# Editing a minibinder against a Sphingomonas Knr4/Smi1-like protein

The target was a Knr4/Smi1-like domain-containing protein from an unclassified Sphingomonas.

Target sequence: MLFTATPRNRIFVTPRLLMFDGWALVRETQTVSAHSKLKEWWAKTGVLVPIERISDDRIVALEARYKIRLPPDFRAYLSESSPVRQNWDEEMGNWWPFSRIKNIPEEYDSRFTPENADKYLFFLDHCVWCWAWAISCADDATYGSIVTIGGPEKVVAASFSEFVDRYVSDWLSVS

Starting binder sequence: MKEKLIKKAKKFLKKNNDHIKEKLKEQVKFQSPDLASLIEEDFSDEEIDEILIKLFLKGPDKSINEKIKILKKLIKEIKK

Computed backbone of the complex, before any changes:
């Protein structure tokens, strides 16, 4: 999925190139990834969030551990931009390093969790775990959606990319 | 803990006080109803802010269970 860009086709410059590229991959013109936007926002706001790349083997091991397949935009985030350690961002969100990523049942003991909670991964909490965000990796209609956990669950975005777009512009809209 | 973190936390709480306090109270209520009662009835806004600042000082990497344990300890200290 993807994508927020409105006039994305303007990147292609010639009719000949546009016909070839437009036939093959419109999605290539929508290349500002969620993880890049997040990194830019951290830098712009002066928040030190050291990041690391996570090897494909470790990503595959995570998927095997929880019997899931990561949504592609979230997979790219974990792979390319995982925080090395936790530190609060400008809005006091606390983005979890790869080693802390875990499903809902391992972290949170409450009956107020989504169906298939074991297929949801926490990746961010607010403040001092006042609530947390999890992404659905369940093989159903919720796939890729972002929910808040820490009371009644609430779906706040349809994808990680949408979540990041809204979080960096108006974090309360996804809270 | 650094003075820088305390300043950031105070600025954030000043801007978002009611929202954060409401969420903290709800989480405490889910985890420990007895503690929720104490926080709501006996604590001033300043005391709640002090608790939140002390939680910030413990760092961001605590699980919910670890934070509830810390909160219980802080409440006992303030109520002395």
């Amino acid at each position: 999925m993807l994508f927020t860009a409105t006039p994305r086709n303007r990147i292609f410059v010639t009719p000949r190139l546009l016909m070839f590229d437009g036939w093959a991959l419109v999605r290539e013109t929508q290349t500002v990834s969620a993880h890049s936007k997040l990194k830019e926002w951290w830098a712009k706001t002066g928040v030190l969030v050291p990041i690391e790349r996570i090897s494909d083997d470790r990503i595959v091991a995570l998927e095997a551990r929880y019997k899931i397949r990561l949504p592609p935009d979230f997979r790219a985030y974990l792979s390319e931009s995982s925080p090395v350690r936790q530190n609060w961002d400008e809005e006091m969100g606390n983005w979890w390093p790869f080693s802390r990523i875990k499903n809902i049942p391992e972290e949170y003991d409450s009956r107020f969790t989504p169906e298939n909670a074991d297929k949801y991964l926490f990746f961010l909490d607010h403040c001092v775990w006042c609530w947390a965000w999890a992404i659905s990796c369940a093989d159903d209609a919720t796939y890729g959606s972002i929910v808040t956990i820490g009371g009644p669950e609430k779906v706040v975005a349809a994808s990680f990319s949408e979540f990041v777009d809204r979080y960096v512009s108006d974090w309360l809209s996804v809270s | 803990m650094k003075e820088k973190l305390i300043k950031k936390a105070k600025k954030f709480l000043k801007k978002n006080n009611d929202h954060i306090k409401e969420k903290l109270k709800e989480q405490v209520k889910f985890q420990s109803p007895d503690l929720a009662s104490l926080i709501e009835e006996d604590f001033s806004d300043e005391e709640i802010d002090e608790i939140l600042i002390k939680l910030f000082l413990k760092g961001p990497d605590k699980s919910i269970n670890e934070k509830i344990k810390i909160l219980k300890k802080l409440i006992k200290e303030i109520k002395k």

All structures, and the effect of each sequence change, were inferred from computer predictions rather than measured.

## 1. P60N

The prediction was that P60N weakened binding. The binder's P60, in a loop, had rested against target residues Q86, W88 and N94, and the variant could not be placed reliably. Proline offers a nonpolar ring and restricts the backbone, so the more flexible, polar asparagine may have cost both packing and loop shape. The starting design was retained.

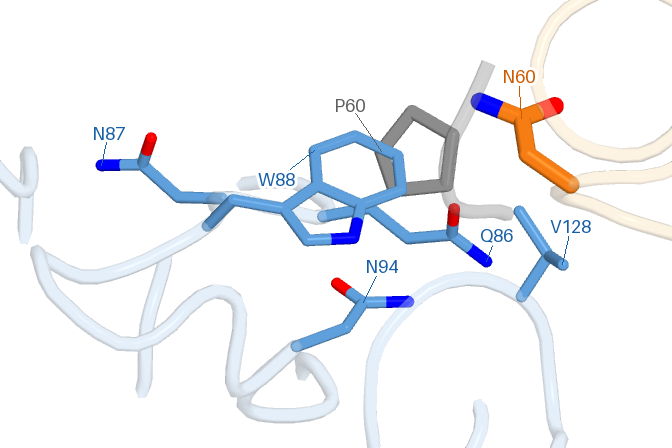
P60N beside target Q86, W88 and N94, with the old side chain gray, the new one orange and target residues blue, as in all close-ups. Here and below, any dashes link polar atoms that lie close in one sampled model; a bond that most other predictions lack is treated as absent in the text.

## 2. F56K

Predicted engagement of the target by the F56K variant fell sharply. F56, in the binder's third helix, had lain against target W88, M92, C127 and V128. No dependable pose emerged with lysine, probably because this nonpolar patch offered nothing to compensate a buried charge. The edit was discarded.

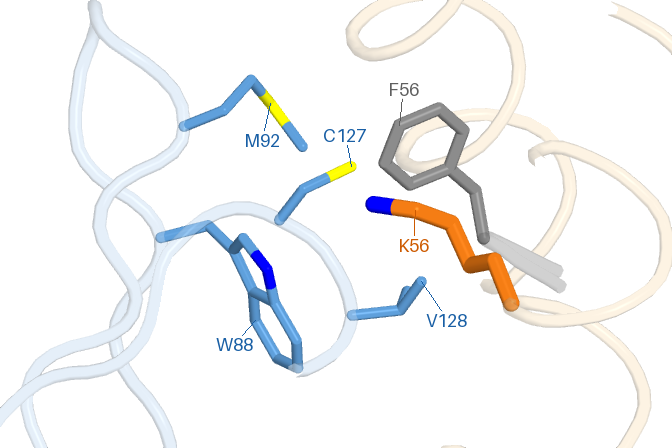
F56K with target W88, M92, C127 and V128.

## 3. G59L+P60N

After G59L+P60N, the binder was expected to bind far more loosely. Its loop residue G59 had only grazed target W88, next to the contacts made by P60, and the new binding geometry was uncertain. The penalty exceeded that of P60N alone, suggesting that leucine added crowding or disfavored a turn that glycine allowed. Neither edit was kept.

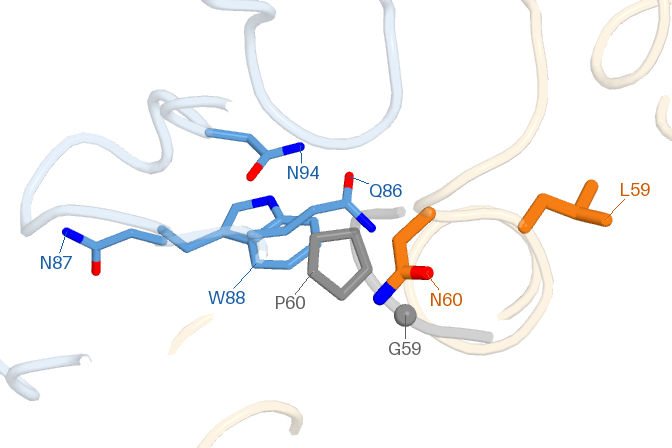
G59L+P60N near target Q86, N87, W88 and N94.

## 4. F56V

F56V was predicted to strengthen binding. Valine preserved the phenylalanine's contacts with target W88, M92 and V128 but no longer reached C127. Elsewhere, binder Q27 and K67 lost packing against target W129, and P60 against N94, so the contacts alone did not explain the gain.

Together with design 2, the result suggested that position 56 needed nonpolar character but not an aromatic ring, and that a smaller side chain might seat more comfortably. This became the best design so far, and later edits were made on it.

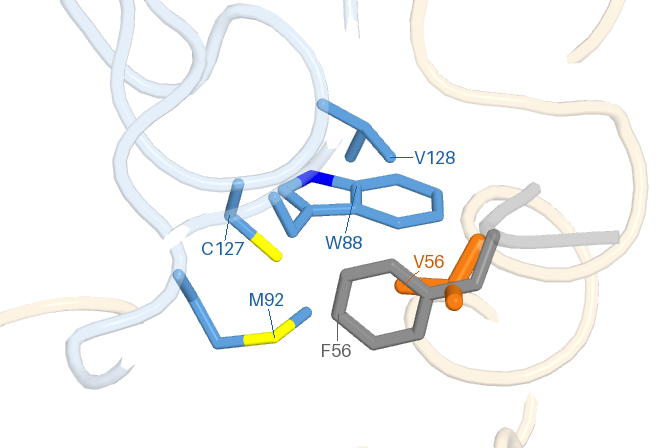
F56V amid target W88, M92, C127 and V128.

## 5. H19S+Q27I+G59V+I64V

Modelled engagement by the H19S+Q27I+G59V+I64V variant waned. In the binder's first helix, H19 had touched target W131, L172 and S175 and hydrogen-bonded to S175, whereas the short serine reached only L172. Isoleucine at 27 met target W131 and G150 but could not reproduce glutamine's hydrogen bond to the W129 backbone.

V59 found target V128, while V64, in the fourth helix, lost its packing and backbone hydrogen bond with target E107. Binder K8 also lost its bond to the target's D89 backbone. The new nonpolar contacts may not have repaid the missing polar ones, although no single edit could be blamed. All four were dropped.

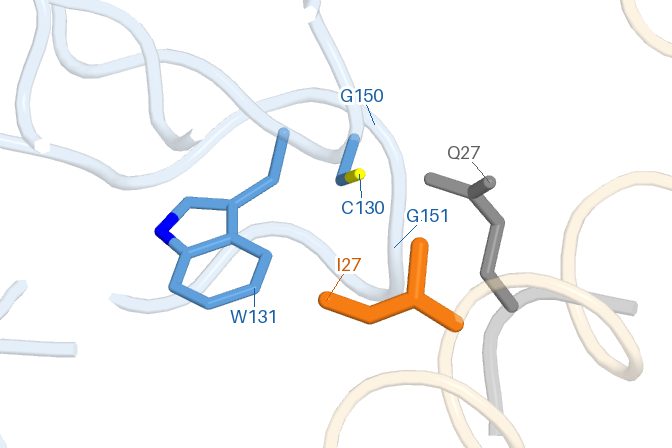
Q27I near target C130, W131, G150 and G151, with the old binder laid onto the new pose.

## 6. K8V

After K8V, predicted binding was much looser. K8, in the first helix, had done two jobs: it lay against target M92 and donated a hydrogen bond to the backbone of D89. The valine variant had no trustworthy pose. Valine is short, has no side-chain donor and favors helices less, any of which could have mattered. Lysine was retained.

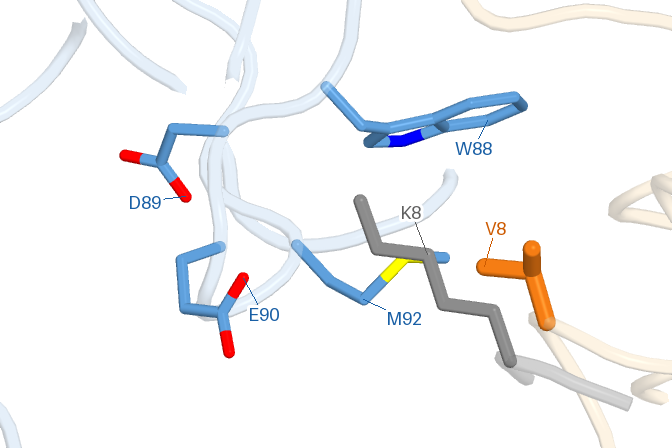
K8V beside target W88, D89, E90 and M92.

## 7. F12L+E26A+Q27R+G59Y

The expectation for F12L+E26A+Q27R+G59Y was weaker binding. F12, in the first helix, had contacted target E91, M92, H126 and W171, but leucine kept only M92. Alanine at 26 gave up the contact with target P152, and tyrosine at 59 found no lasting partner. R27 lay against target W129 and hydrogen-bonded to the G150 backbone, replacing glutamine's bond to the W129 backbone.

The whole binder shifted. Its loop gained backbone hydrogen bonds to target R100 and K102, while K8 and H19 lost their bonds to D89 and S175. Loosened anchoring of the first helix was a plausible cause, and the edits were set aside.

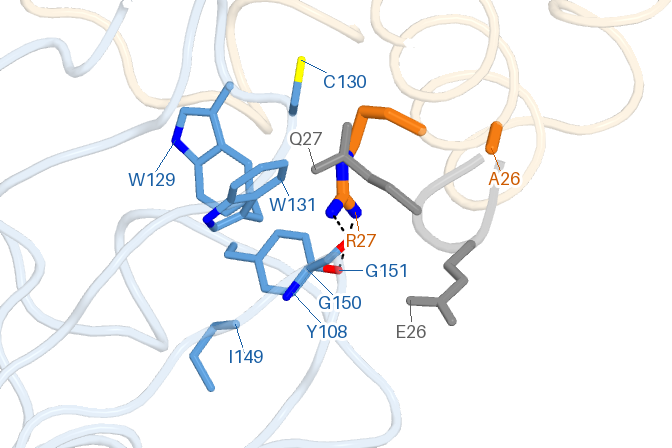
Q27R and E26A near target W129, C130, W131, G150 and G151.

## 8. F30Y+I64V

Computed engagement by the F30Y+I64V variant persisted essentially unchanged. Tyrosine at 30, in the first helix, kept the phenylalanine's contact with target F112 and added G151 and P152. Valine at 64 retained the backbone hydrogen bond to target E107 and the contacts with Y108 and W129, but lost packing against E107. Binder H19 lost its bond to S175.

Both edits conserved the general character of the side chain, which may explain why the pair was tolerated. The F56V variant remained the best design so far.

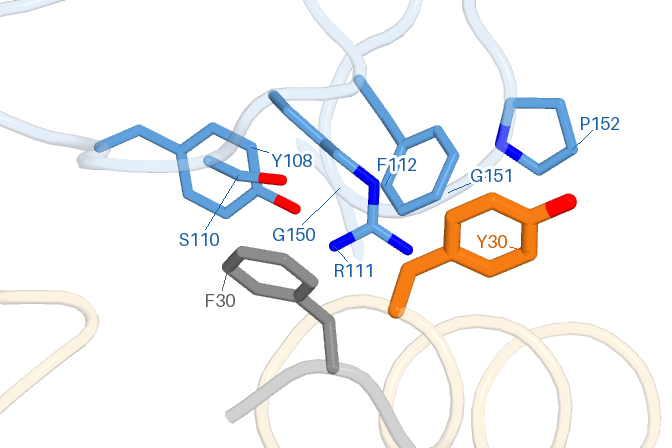
F30Y with target F112, G150, G151 and P152.

## 9. F12L+N16F

After F12L+N16F, the modelled binder held the target far more loosely. L12 again touched only target M92. One helical turn along, N16 had rested against target W171, but the larger phenylalanine made no consistent contact, and the bond from binder H19 to S175 disappeared. Placing an aromatic residue near a tryptophan thus did not guarantee stacking. The two effects could not be separated, and neither edit was kept.

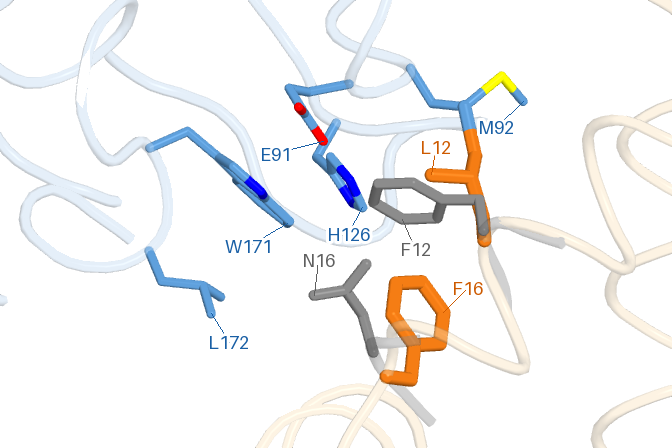
F12L+N16F facing target E91, M92, H126, W171 and L172.

## 10. F30L+P60K

F30L+P60K was predicted to weaken binding severely. F30 had leaned on target F112, while P60 had nestled against Q86 and W88, with backbone hydrogen bonds to Q86 and N94. No convincing complex was obtained for the variant. Loss of the proline fitted the pattern of designs 1 and 3, though removing the aromatic ring at 30 may also have contributed. Both edits were rejected.

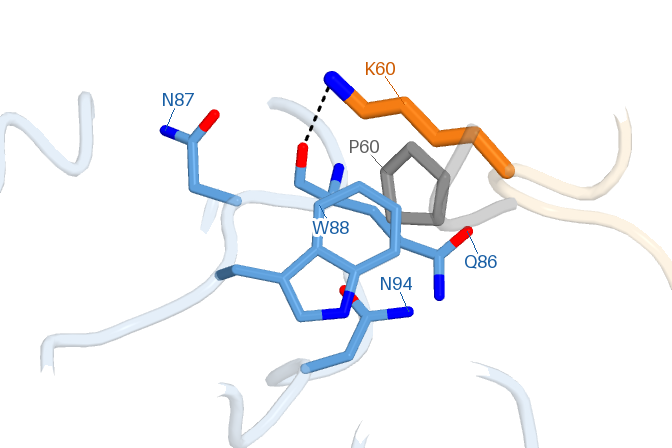
P60K near target Q86, N87, W88 and N94.

## 11. F12Y+N16Q+L55T+I64Y

Expected engagement by the F12Y+N16Q+L55T+I64Y variant dropped steeply. The edits altered F12 and N16 beside target W171, L55 against V128, and I64 against E107, Y108 and W129. The resulting pose was too uncertain to interpret. Threonine might have supplied too little nonpolar surface at 55, or tyrosine too much bulk at 64, but neither was tested alone. None of the edits was carried forward.

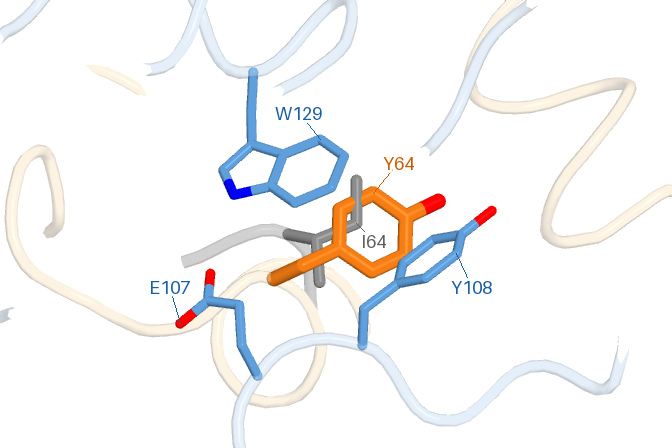
I64Y beside target E107, Y108 and W129.

## 12. F12Y+E26L

After F12Y+E26L, the binder was predicted to bind about as before. Tyrosine kept the ring's contacts with target M92, H126 and W171, lost E91, and added a hydrogen bond to H126. Leucine at 26 left target P152 and merely brushed G150, while binder K67 regained contact with W129.

The new hydrogen bond brought no net benefit in this pair. The result also suggested that F12Y alone had not caused the decline in design 11. The best design so far was unchanged.

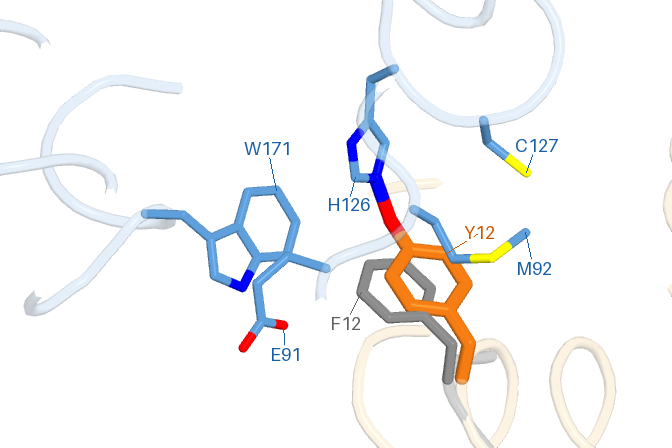
F12Y with target E91, M92, H126 and W171.

## 13. F12V+K62N

The prediction for F12V+K62N was stronger binding. Valine retained target E91 and M92 while giving up H126 and W171. In the loop, N62 made the same backbone hydrogen bond to target R100 as lysine had. Binder L5 and A9 gained contacts with M92, and K8 with E90.

The small valine may have let the first helix settle closer to M92, something not seen with leucine. Alternatively, removing a positive charge near R100 may have helped. Either way, a ring at 12 appeared dispensable. Both edits were kept, giving a new best design so far.

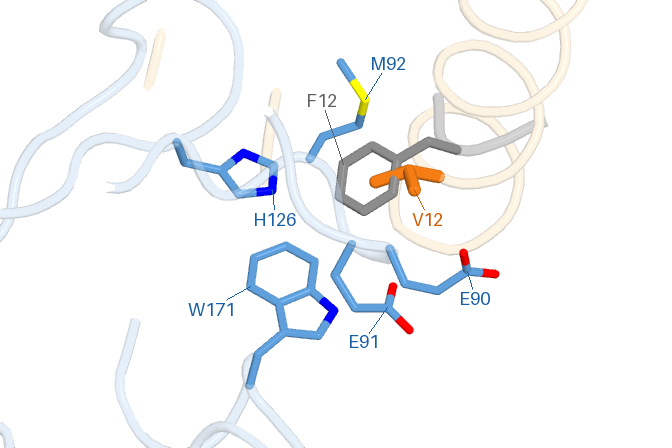
F12V near target E90, E91, M92, H126 and W171.

## 14. A9L+F30L+L55F+K67E

Modelled engagement by the A9L+F30L+L55F+K67E variant declined greatly. Binder A9 had touched target M92, F30 had met F112, and L55 had met V128. K67, in the fourth helix, had lain against W129 and hydrogen-bonded to its backbone.

The variant's placement was unreliable. Larger residues at 9 and 55 could have crowded the interface, leucine at 30 lacked the aromatic ring, and glutamate could not donate lysine's hydrogen bond. The causes remained unresolved, and all four edits were discarded.

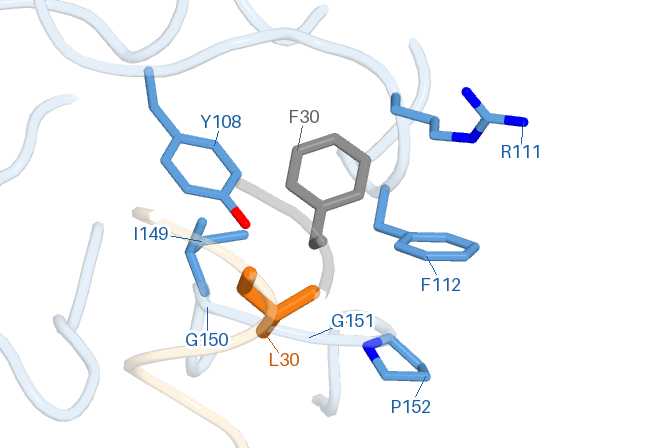
F30L near target Y108, F112, G151 and P152, with the variant laid onto the earlier design's pose.

## 15. V12E+F30Y

After V12E+F30Y, the binder was expected to bind much more weakly. V12 had sat against target E91 and M92, and F30 against F112, but no credible pose was found for the variant. Because F30Y had been tolerated in design 8, albeit in a different background, V12E was the likelier cause. It would have placed a carboxylate beside acidic E91 and nonpolar M92. Neither edit was retained.

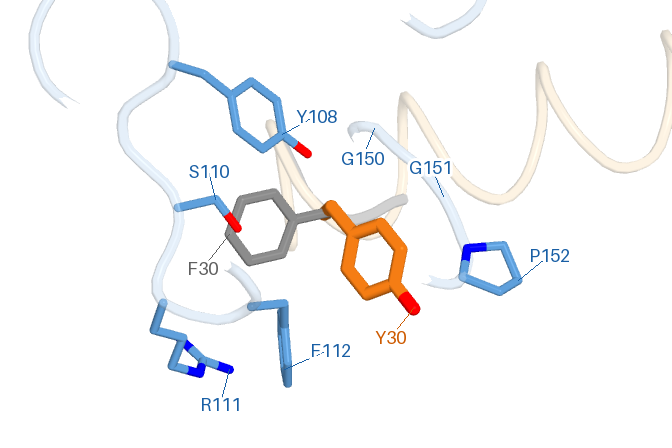
F30Y beside target Y108, F112, G151 and P152.

## 16. L5I+K8R+N65R+K67R

L5I+K8R+N65R+K67R was predicted to strengthen binding. I5 preserved leucine's contacts with target W88 and M92. R8 kept those with E90 and M92 and hydrogen-bonded to the backbones of both W88 and D89, where lysine had bonded only to D89. Arginine's guanidinium group is well suited to spanning neighboring carbonyls.

In the fourth helix, N65 had lacked a stable partner, whereas R65 formed a salt bridge with target D109 and a hydrogen bond to the E106 backbone. R67 exchanged lysine's interactions with W129 for packing against V128, and binder N62 lost its bond to R100. The new bonds from R8 and R65 plausibly outweighed these losses, although no edit was isolated. All four were kept.

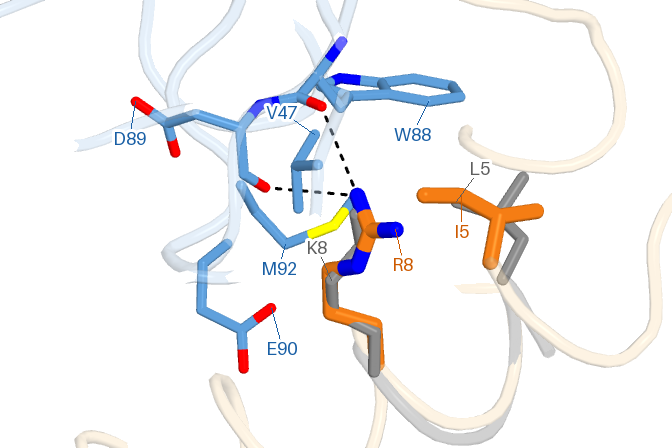
K8R and L5I with target V47, W88, D89, E90 and M92.

## What the predictions favored

Design 16 was the best overall, with a confidently modelled interface and predicted binding far stronger than at the start. It carried L5I+K8R+F12V+F56V+K62N+N65R+K67R.

Final binder sequence: MKEKIIKRAKKVLKKNNDHIKEKLKEQVKFQSPDLASLIEEDFSDEEIDEILIKLVLKGPDNSIRERIKILKKLIKEIKK

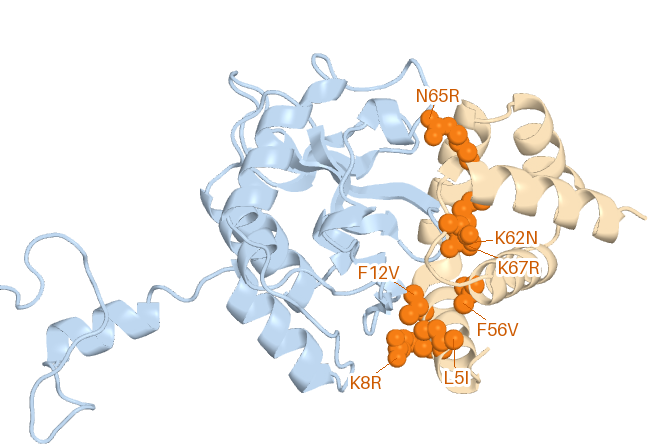
The final complex, with the target pale blue, the binder pale orange and side chains that differ from the start shown as orange spheres.

The predictions favored compact nonpolar side chains over the target's W88, M92 and V128, supplied by binder I5, A9, V12, L55 and V56. Beside them, they favored proline at 60 and a long, basic hydrogen-bond donor at 8, directed toward the target backbone at W88 and D89.

Farther along the first helix, the best design retained H19 and Q27 for hydrogen bonds to target S175 and the W129 backbone, and an aromatic ring at 30 against F112. In the fourth helix, it had a branched nonpolar residue at 64 against W129 and arginine at 65 opposite acidic D109. Support for these choices came from contacts and combined edits rather than isolated tests.

The clearest things to avoid were lysine at 56, valine at 8 and replacement of P60. With less certainty, the predictions also disfavored an acid at 12, leucine at 12 or 30, and bulky substitutes for G59.